The target is the antitoxin Xre/MbcA/ParS-like toxin-binding domain-containing protein of Deinococcus hopiensis.

Target sequence: MRENKDLNPVKLAALLGMSVAELAQAVGSDAAVLQRESATISDLQSKLHPVAMLAHTLTQQLGSPESVRLWLRLPNAELDGLLPITFVLEGHAKDLEPLVRLSAEGVFS

Starting antibody Fv, with heavy and light chains each numbered sequentially: VH: DVQLQESGPGLVKPSQSLSLTCTVTGYSITSALDANWIRQFPGNKLEWMGYIFFSGDTYYNPSLKSRISITRDTSKNQFFLQLNSVTTEDTATYYCAIRIGRGTYWGQGTLVTVSA VL: DIVLTQSPTIMSVSPGEKVTLTCSASSSVSESLLYWYQQKPGSSPKVWIYSASNLASGVPARFSGSGSGTSYSLTISSMEAEDAASYFCLQTSGGTLTFGGGTKLELK

Here is the predicted structure of the unmutated complex.
């Protein structure tokens, strides 16, 4: 279990190619709150958890930060041709996880 | 053609619940990115009330969170609004809308008056 | 919560004049999540501009959108009678949609 280590907001944003301000918007939080290491863990972790789980799944399926950032920024047919990063910003990271596995399986089809 | 039609009572008494149905034709609501309820008050201010996302998860305006429920019946291609404990301040035109790609398709709206 | 402020509430413009409508956000909003809606009396609102700067299908080329961060604008290069309507900005970040208060654009 690496829950607390994997929920560093600055590292999470960097992995996804997002600014901390963008991550704050995605989870309904303030950028200043996300930058504090001593922030209340239960509330901040709950808001970050779906994004962190998506980032974990993307990394496991795609293998590199570059591939993670690319997947988020390519049009996705399951999303009507919209970019997955748009849905992360709209607070829908948990709804994208199933699509990551399907995309990885169909990448070369 | 995608069409949305709101239906339900036009008059509701204070403290009761407001229930509306959106009937969608020409497109499956499970294929839409989201299905929304929006209201417009006298004076033209728009307020997003909430939506049900294609995953089935619901997202609500925090100001309404304690009294709103949005559900759907995919077999009838309908989605529903319930707003509890209404007051005269809930008098508005209620719209349903769905997102398909970059487009949003709205119903024509239905006026709901909350009055004793 | 993000508040979108549109001012003035009513704007009167002569035919042929350039129009600029503004939308100010209480905190930064991604361009990709900023929309403009047009609403004419008796009709439902319609998406007019998406992702801050992209015109929806059927929108005349005299319209444009711009901005970033906390400041966004909708511009009409030359006012026409059919452009008289109410215009609303909308942001969609964080799973919460927020409309601006709207600007009613009238032909002088």
């Amino acid at each position: 279990m690496r829950e607390n280590k994997d929920l560093n907001p600055v590292k999470l944003a960097a992995l996804l190619g997002m600014s901390v301000a963008e991550l704050a918007q995605a989870v309904g939080s303030d950028a200043a709150v996300l930058q504090r290491e001593s922030a209340t863990i239960s509330d901040l972790q709950s808001k970050l958890h779906p994004v962190a789980m998506l980032a974990h799944t993307l990394t496991q399926q795609l293998g590199s930060p570059e591939s993670v950032r690319l997947w988020l920024r390519l049009p996705n047919a399951e999303l009507d041709g919209l970019l997955p990063i748009t849905f992360v910003l709209e607070g829908h990271a948990k709804d994208l996880e199933p699509l990551v596995r399907l995309s990885a399986e169909g990448v070369f089809s | 053609d995608v069409q949305l039609q709101e239906s339900g009572p036009g008059l509701v008494k204070p403290s009761q619940s407001l229930s509306l149905t959106c009937t969608v034709t020409g497109y499956s609501i499970t294929s839409a990115l989201d299905a929304n309820w929006i209201r417009q008050f006298p004076g033209n201010k728009l307020e997003w009330m909430g939506y049900i996302f294609f995953s089935g998860d619901t997202y609500y305006n925090p100001s309404l969170k304690s009294r709103i429920s949005i559900t759907r019946d995919t077999s009838k291609n309908q989605f529903f609004l319930q707003l509890n404990s209404v007051t005269t301040e809930d008098t508005a035109t209620y719209y349903c809308a769905i997102r398909i790609g970059r487009g949003t398709y709205w119903g024509q709206g239905t006026l709901v008056t909350v009055s004793a | 919560d993000i508040v979108l402020t549109q001012s003035p509430t009513i704007m009167s413009v002569s035919p042929g004049e350039k129009v600029t409508l503004t939308c100010s956000a209480s905190s930064s909003v991604s361009e990709s999540l900023l929309y403009w809606y047009q609403q004419k009396p008796g009709s439902s609102p319609k998406v007019w501009i998406y992702s801050a700067s992209n015109l929806a299908s059927g929108v005349p080329a005299r319209f444009s959108g711009s901005g970033s961060g906390t400041s966004y604008s909708l511009t009409i290069s030359s006012m026409e009678a059919e452009d008289a309507a109410s215009y609303f900005c909308l942001q969609t970040s964080g799973g919460t949609l927020t409309f601006g208060g709207g600007t009613k654009l009238e032909l002088k």

All structures and binding effects here are computed rather than measured, and they may be mistaken.

## Mutant 1: heavy 53 and 59

With the starting design as the reference, what do heavy p.Phe53Met and p.Tyr59Trp do in CDR-H2? Predicted binding is greatly reduced. In the reference, Phe53 lies against target Phe87, His92 and Asp95, while Tyr59 hydrogen-bonds to the latter two. The mutant cannot be placed reliably on the target. Losing a ring at 53 or a hydroxyl at 59 could each be responsible.

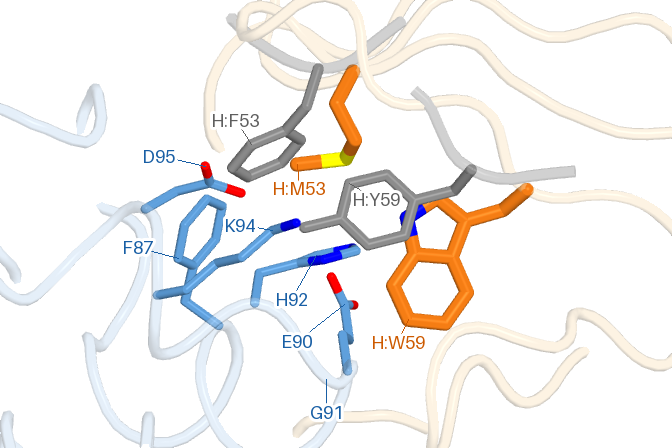
Heavy p.Phe53Met and p.Tyr59Trp near target Phe87, His92 and Asp95, with old side chains gray, new ones orange and target residues blue. Throughout, dashed lines are the polar contacts of just the one model drawn; a bond that most other predictions lack is treated as absent in the text.

## Mutant 2: heavy 54 and 59

How does the same loop respond to heavy p.Phe54His with p.Tyr59Leu? Computed binding goes down. Phe54 rests on target Leu79, whereas histidine only grazes target Asp95. Leu59 has no hydroxyl and keeps none of the tyrosine's contacts. Heavy Ser55 also loses its hydrogen bond to Asp95, and heavy Leu33 leaves target Leu79 and Asp80. New contacts elsewhere, including a bond from heavy Arg102 to the target Gly81 backbone, apparently cannot compensate.

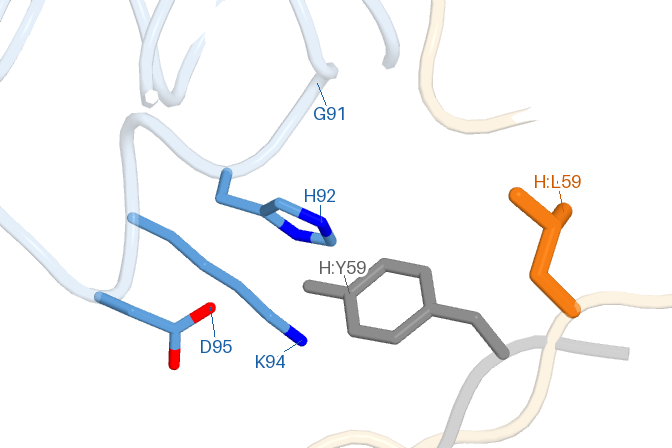
Heavy p.Tyr59Leu beside target His92, Lys94 and Asp95.

## Mutant 3: heavy 32

What happens when heavy p.Ala32Lys puts a long, positive side chain into CDR-H1? Predicted binding is essentially unchanged. Alanine makes no lasting contact, while lysine reaches target Glu78 and Asp80 and hydrogen-bonds to the Glu78 backbone. However, neighbouring heavy Leu33 lets go of target Leu79, Asp80 and Phe87, so gain and loss may cancel.

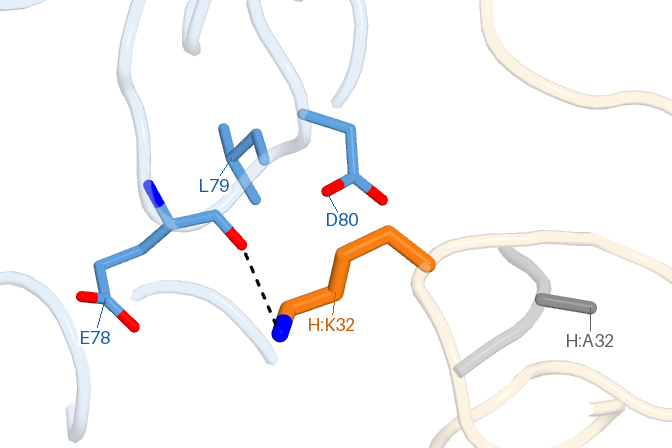
Heavy p.Ala32Lys near target Glu78, Leu79 and Asp80.

## Mutant 4: heavy 99 and 101

What follows from heavy p.Arg99His and p.Gly101Leu in CDR-H3? The modelled interaction gets much weaker, and no dependable binding arrangement emerges. In the reference, Arg99 forms a salt bridge with target Glu90, and the Gly101 backbone hydrogen-bonds to target Asp80. Histidine is shorter than arginine and mostly uncharged, and leucine adds bulk where there was none. Either could disrupt the fit.

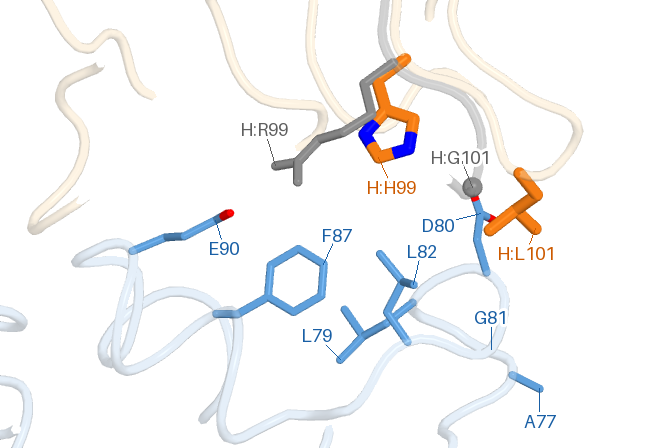
Heavy p.Arg99His and p.Gly101Leu, laid onto the reference pose, near target Asp80, Phe87 and Glu90.

## Mutant 5: heavy 57

What is the effect of removing a charge from CDR-H2 with heavy p.Asp57Ser? Predicted binding is improved, and this mutant becomes the reference. Asp57 forms a salt bridge with target Lys94 but also sits close to the negative target Asp95. Serine gives up the bridge and hydrogen-bonds to Asp95. Turning a repulsion into a hydrogen bond seems to be worth more than the lost ion pair.

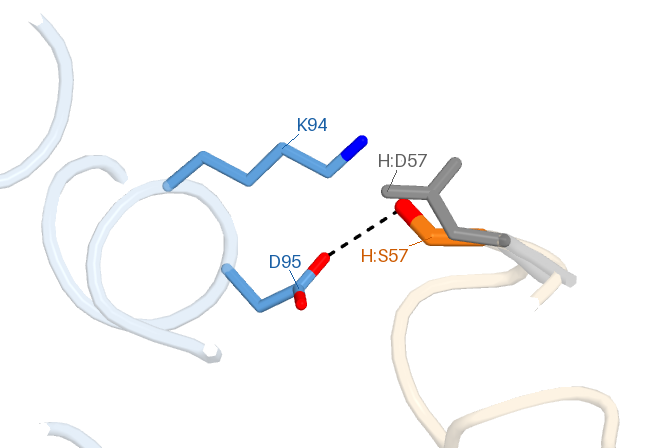
Heavy p.Asp57Ser beside target Lys94 and Asp95.

## Mutant 6: heavy 31

And if heavy p.Ser31Ala takes a hydroxyl out of CDR-H1? The mutation is predicted to be neutral and is not retained. Serine and alanine both merely brush target Asp80, so the hydroxyl probably contributes little.

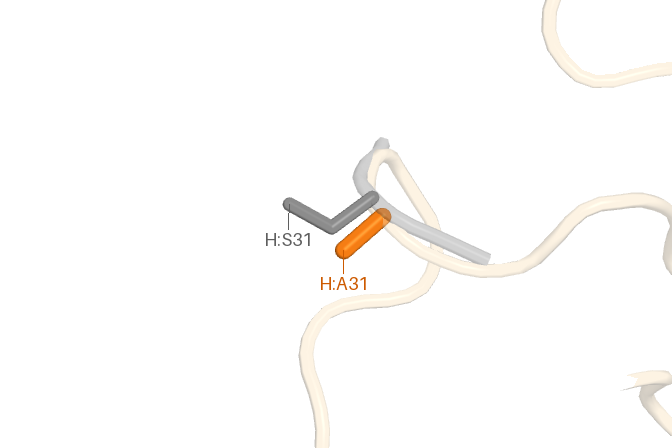
Heavy p.Ser31Ala, with no target residue near enough to be drawn.

## Mutant 7: heavy 101 and light 93

How do heavy p.Gly101Asn and light p.Ser93Phe, one in each CDR3, fare together? Computed binding goes down sharply. Asn101 keeps the backbone bond to target Asp80 and leans against that residue. Light Ser93 only skims the target, whereas phenylalanine presses against target Gln25, Gly28 and Ser29.

The surrounding contacts rearrange: light Gln91 and Thr92 gain hydrogen bonds to Gln25, but light Ser28 loses its own, and Thr92 parts from target Glu90. That loss at Glu90 may be costly, though the two mutations cannot be judged separately.

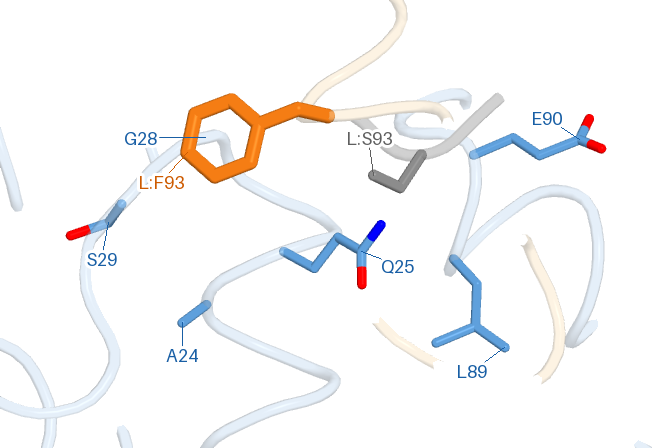
Light p.Ser93Phe near target Gln25, Gly28, Ser29 and Glu90.

## Mutant 8: heavy 57 and 101

What if heavy p.Ser57Asp restores the original aspartate alongside heavy p.Gly101Arg? The pair is predicted to be strongly deleterious. The reference's bonds from Ser57 to target Asp95 and from Gly101 to target Asp80 give way to an uncertain placement. This mutant differs from the well-placed starting design only by Arg101, which implicates the arginine. Even near an acidic residue, position 101 may need glycine's small size or flexibility.

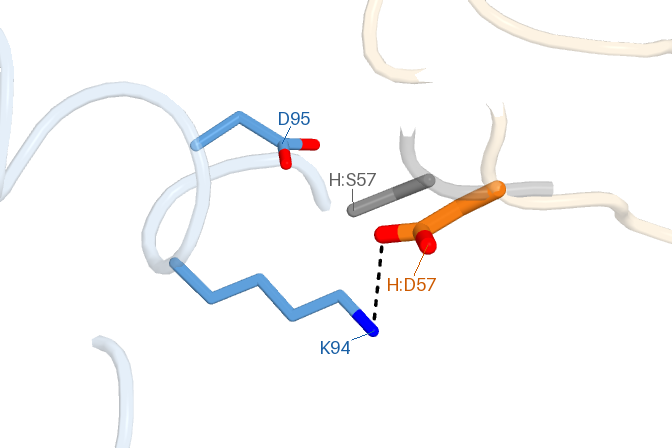
Heavy p.Ser57Asp beside target Lys94 and Asp95.

## Mutant 9: heavy 59 and 99

Where does combining heavy p.Tyr59Thr with p.Arg99His lead? Predicted binding is greatly reduced, again without a trustworthy model of the complex. Tyr59 hydrogen-bonds to target His92 and Asp95 and lies against His92 and Lys94. Threonine has a hydroxyl too, but probably lacks the reach. The change at 99 also removes the arginine that pairs with target Glu90, so the blame remains undivided.

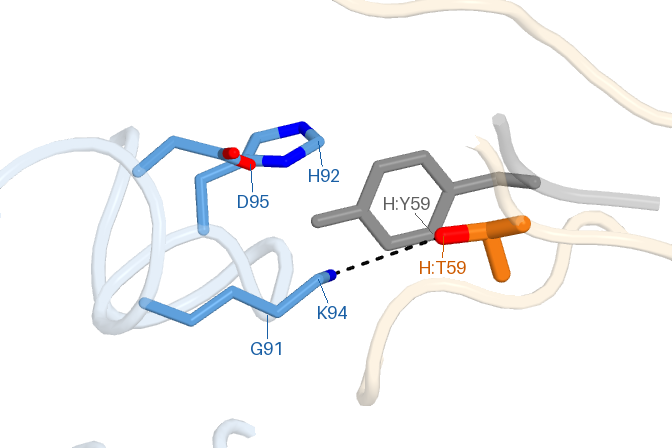
Heavy p.Tyr59Thr near target His92, Lys94 and Asp95.

## Mutant 10: heavy 55 and 102

What comes of heavy p.Ser55Thr in CDR-H2 with p.Arg102Tyr in CDR-H3? The modelled interaction gets stronger, and both mutations join Ser57 in the new reference. Like serine, Thr55 touches and hydrogen-bonds to target Asp95. Like arginine, Tyr102 rests against target Leu82. An uncharged ring may suit leucine better, and threonine's methyl may steady the loop, but the unchanged partners do not explain the gain or show which mutation supplies it.

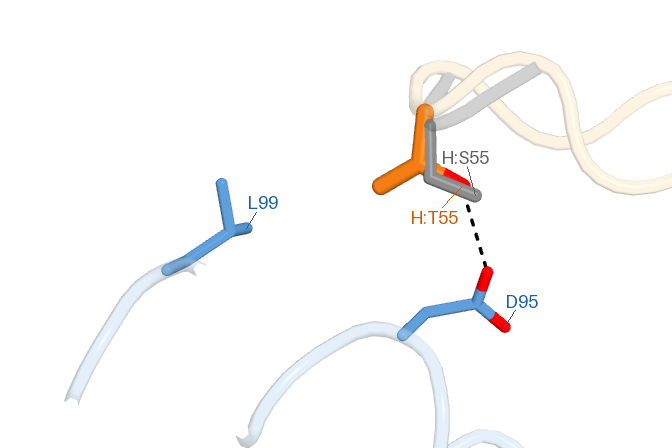
Heavy p.Ser55Thr near target Asp95 and Leu99.

## Mutant 11: heavy 32

How does heavy p.Ala32Lys behave in this new reference? Here computed binding goes down. Lysine touches target Glu78 and Leu79, which alanine does not, and heavy Leu33 again loses target Leu79, Asp80 and Phe87. This time no hydrogen bond to Glu78 forms, although that need not be the reason for the different outcome.

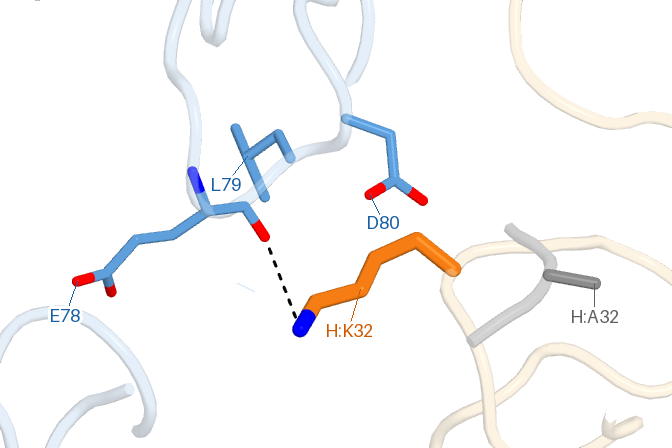
Heavy p.Ala32Lys beside target Glu78, Leu79 and Asp80.

## Mutant 12: heavy 55

What does a ring do at position 55, as in heavy p.Thr55His? The mutation is predicted to be highly deleterious. Threonine nestles against target Asp95 and hydrogen-bonds to it. Histidine bonds to the Asp95 backbone but loses the close fit, and adjacent heavy Phe54 loses target Leu99. Since serine and threonine both serve here, the site appears to prefer a small hydroxyl side chain.

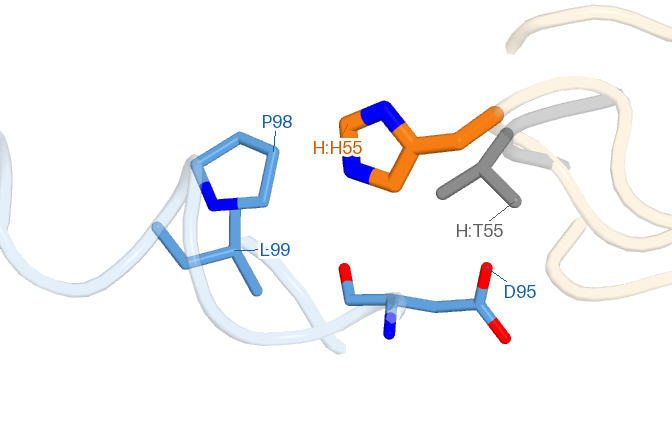
Heavy p.Thr55His near target Asp95, Pro98 and Leu99.

## Mutant 13: light 32

What changes when light p.Ser32Leu makes CDR-L1 more hydrophobic? Predicted binding stays about the same, so the reference stands. Serine just reaches target Leu89, while leucine also brushes target Leu83, Ile85 and Thr86. Light Leu33 gains contact with Thr86, but heavy Phe54 leaves target Leu79 and light Gly94 loses its backbone bond to target Gln25. These exchanges seem to balance.

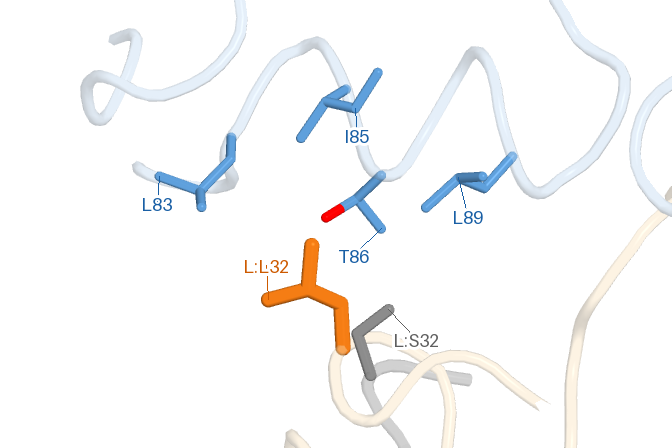
Light p.Ser32Leu near target Leu83, Ile85, Thr86 and Leu89.

## Mutant 14: heavy 31 and 32

What about heavy p.Ser31Asn together with p.Ala32Lys? The modelled interaction gets weaker. Asn31 loses serine's faint contact with target Asp80. Lys32, unlike alanine, touches target Glu78 and bonds to its backbone, yet heavy Leu33 once more releases target Leu79, Asp80 and Phe87. The Glu78 bond is thus no guarantee of breaking even.

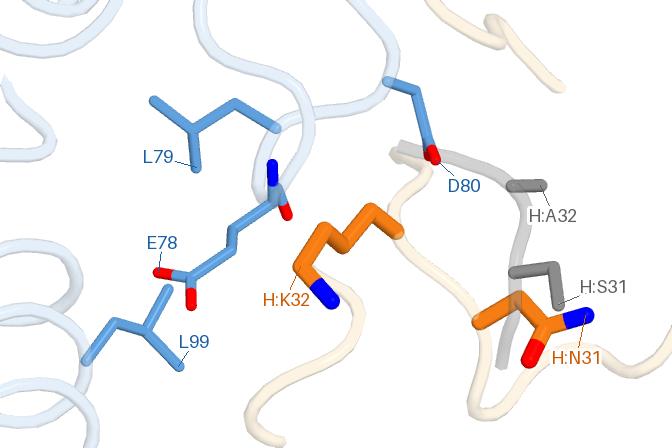
Heavy p.Ser31Asn and p.Ala32Lys near target Glu78, Leu79 and Asp80.

## Mutant 15: heavy 32 and light 32

How does heavy p.Ala32Lys combine with light p.Ser32Leu? The pair is predicted to be neutral and is not carried forward. Lysine extends beyond alanine's reach to target Leu79 and Leu99, and leucine trades serine's glancing contact with target Leu89 for a firmer one with Leu83. Heavy Phe54 picks up target Phe87, and heavy Ile100 picks up target Asp80. These gains may only offset what heavy Leu33 loses, as it does in every mutant with Lys32.

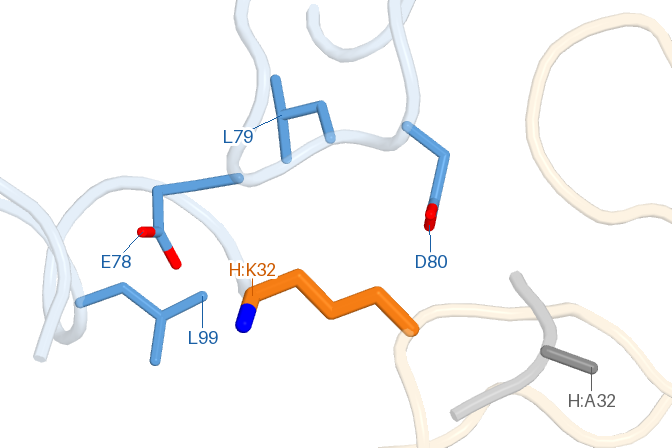
Heavy p.Ala32Lys near target Glu78, Leu79, Asp80 and Leu99, with the reference laid onto the mutant's pose.

## What the target wants

The best design is mutant 10, carrying heavy p.Ser55Thr, p.Asp57Ser and p.Arg102Tyr. Its interface is modelled with confidence, and its predicted binding is greatly improved over the start.

Final sequence: VH: DVQLQESGPGLVKPSQSLSLTCTVTGYSITSALDANWIRQFPGNKLEWMGYIFFTGSTYYNPSLKSRISITRDTSKNQFFLQLNSVTTEDTATYYCAIRIGYGTYWGQGTLVTVSA VL: DIVLTQSPTIMSVSPGEKVTLTCSASSSVSESLLYWYQQKPGSSPKVWIYSASNLASGVPARFSGSGSGTSYSLTISSMEAEDAASYFCLQTSGGTLTFGGGTKLELK

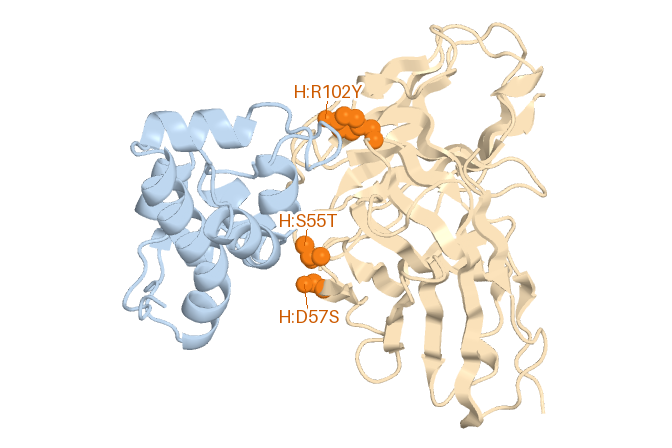
The whole final complex, with the target pale blue, the binder pale orange and side chains that differ from the start as orange spheres.

Around target His92 and Asp95, the predictions favor uncharged hydrogen-bond donors: small hydroxyl side chains at heavy 55 and 57, with tyrosines at heavy 51 and 59. Across target Leu79, Leu82, Phe87 and Leu99, they favor the hydrophobic and aromatic cover of heavy Leu33, Phe53, Phe54 and Tyr102.

Target Glu90 is held by the positive heavy Arg99, the light Thr92 hydroxyl and the light Gly95 backbone. Light Leu33 covers target Leu89, while backbone bonds tie light Ser28, Ser30 and Gly94 to target Gln25, and heavy Gly101 to target Asp80.

The predictions argue against a negative charge at heavy 57, histidine at heavy 55 and lysine at heavy 32, which never brings a net gain. They also favor keeping heavy Tyr59, Arg99 and Gly101, though most of that evidence comes from paired mutations. Heavy 31 tolerates alanine and light 32 tolerates leucine, without predicted benefit.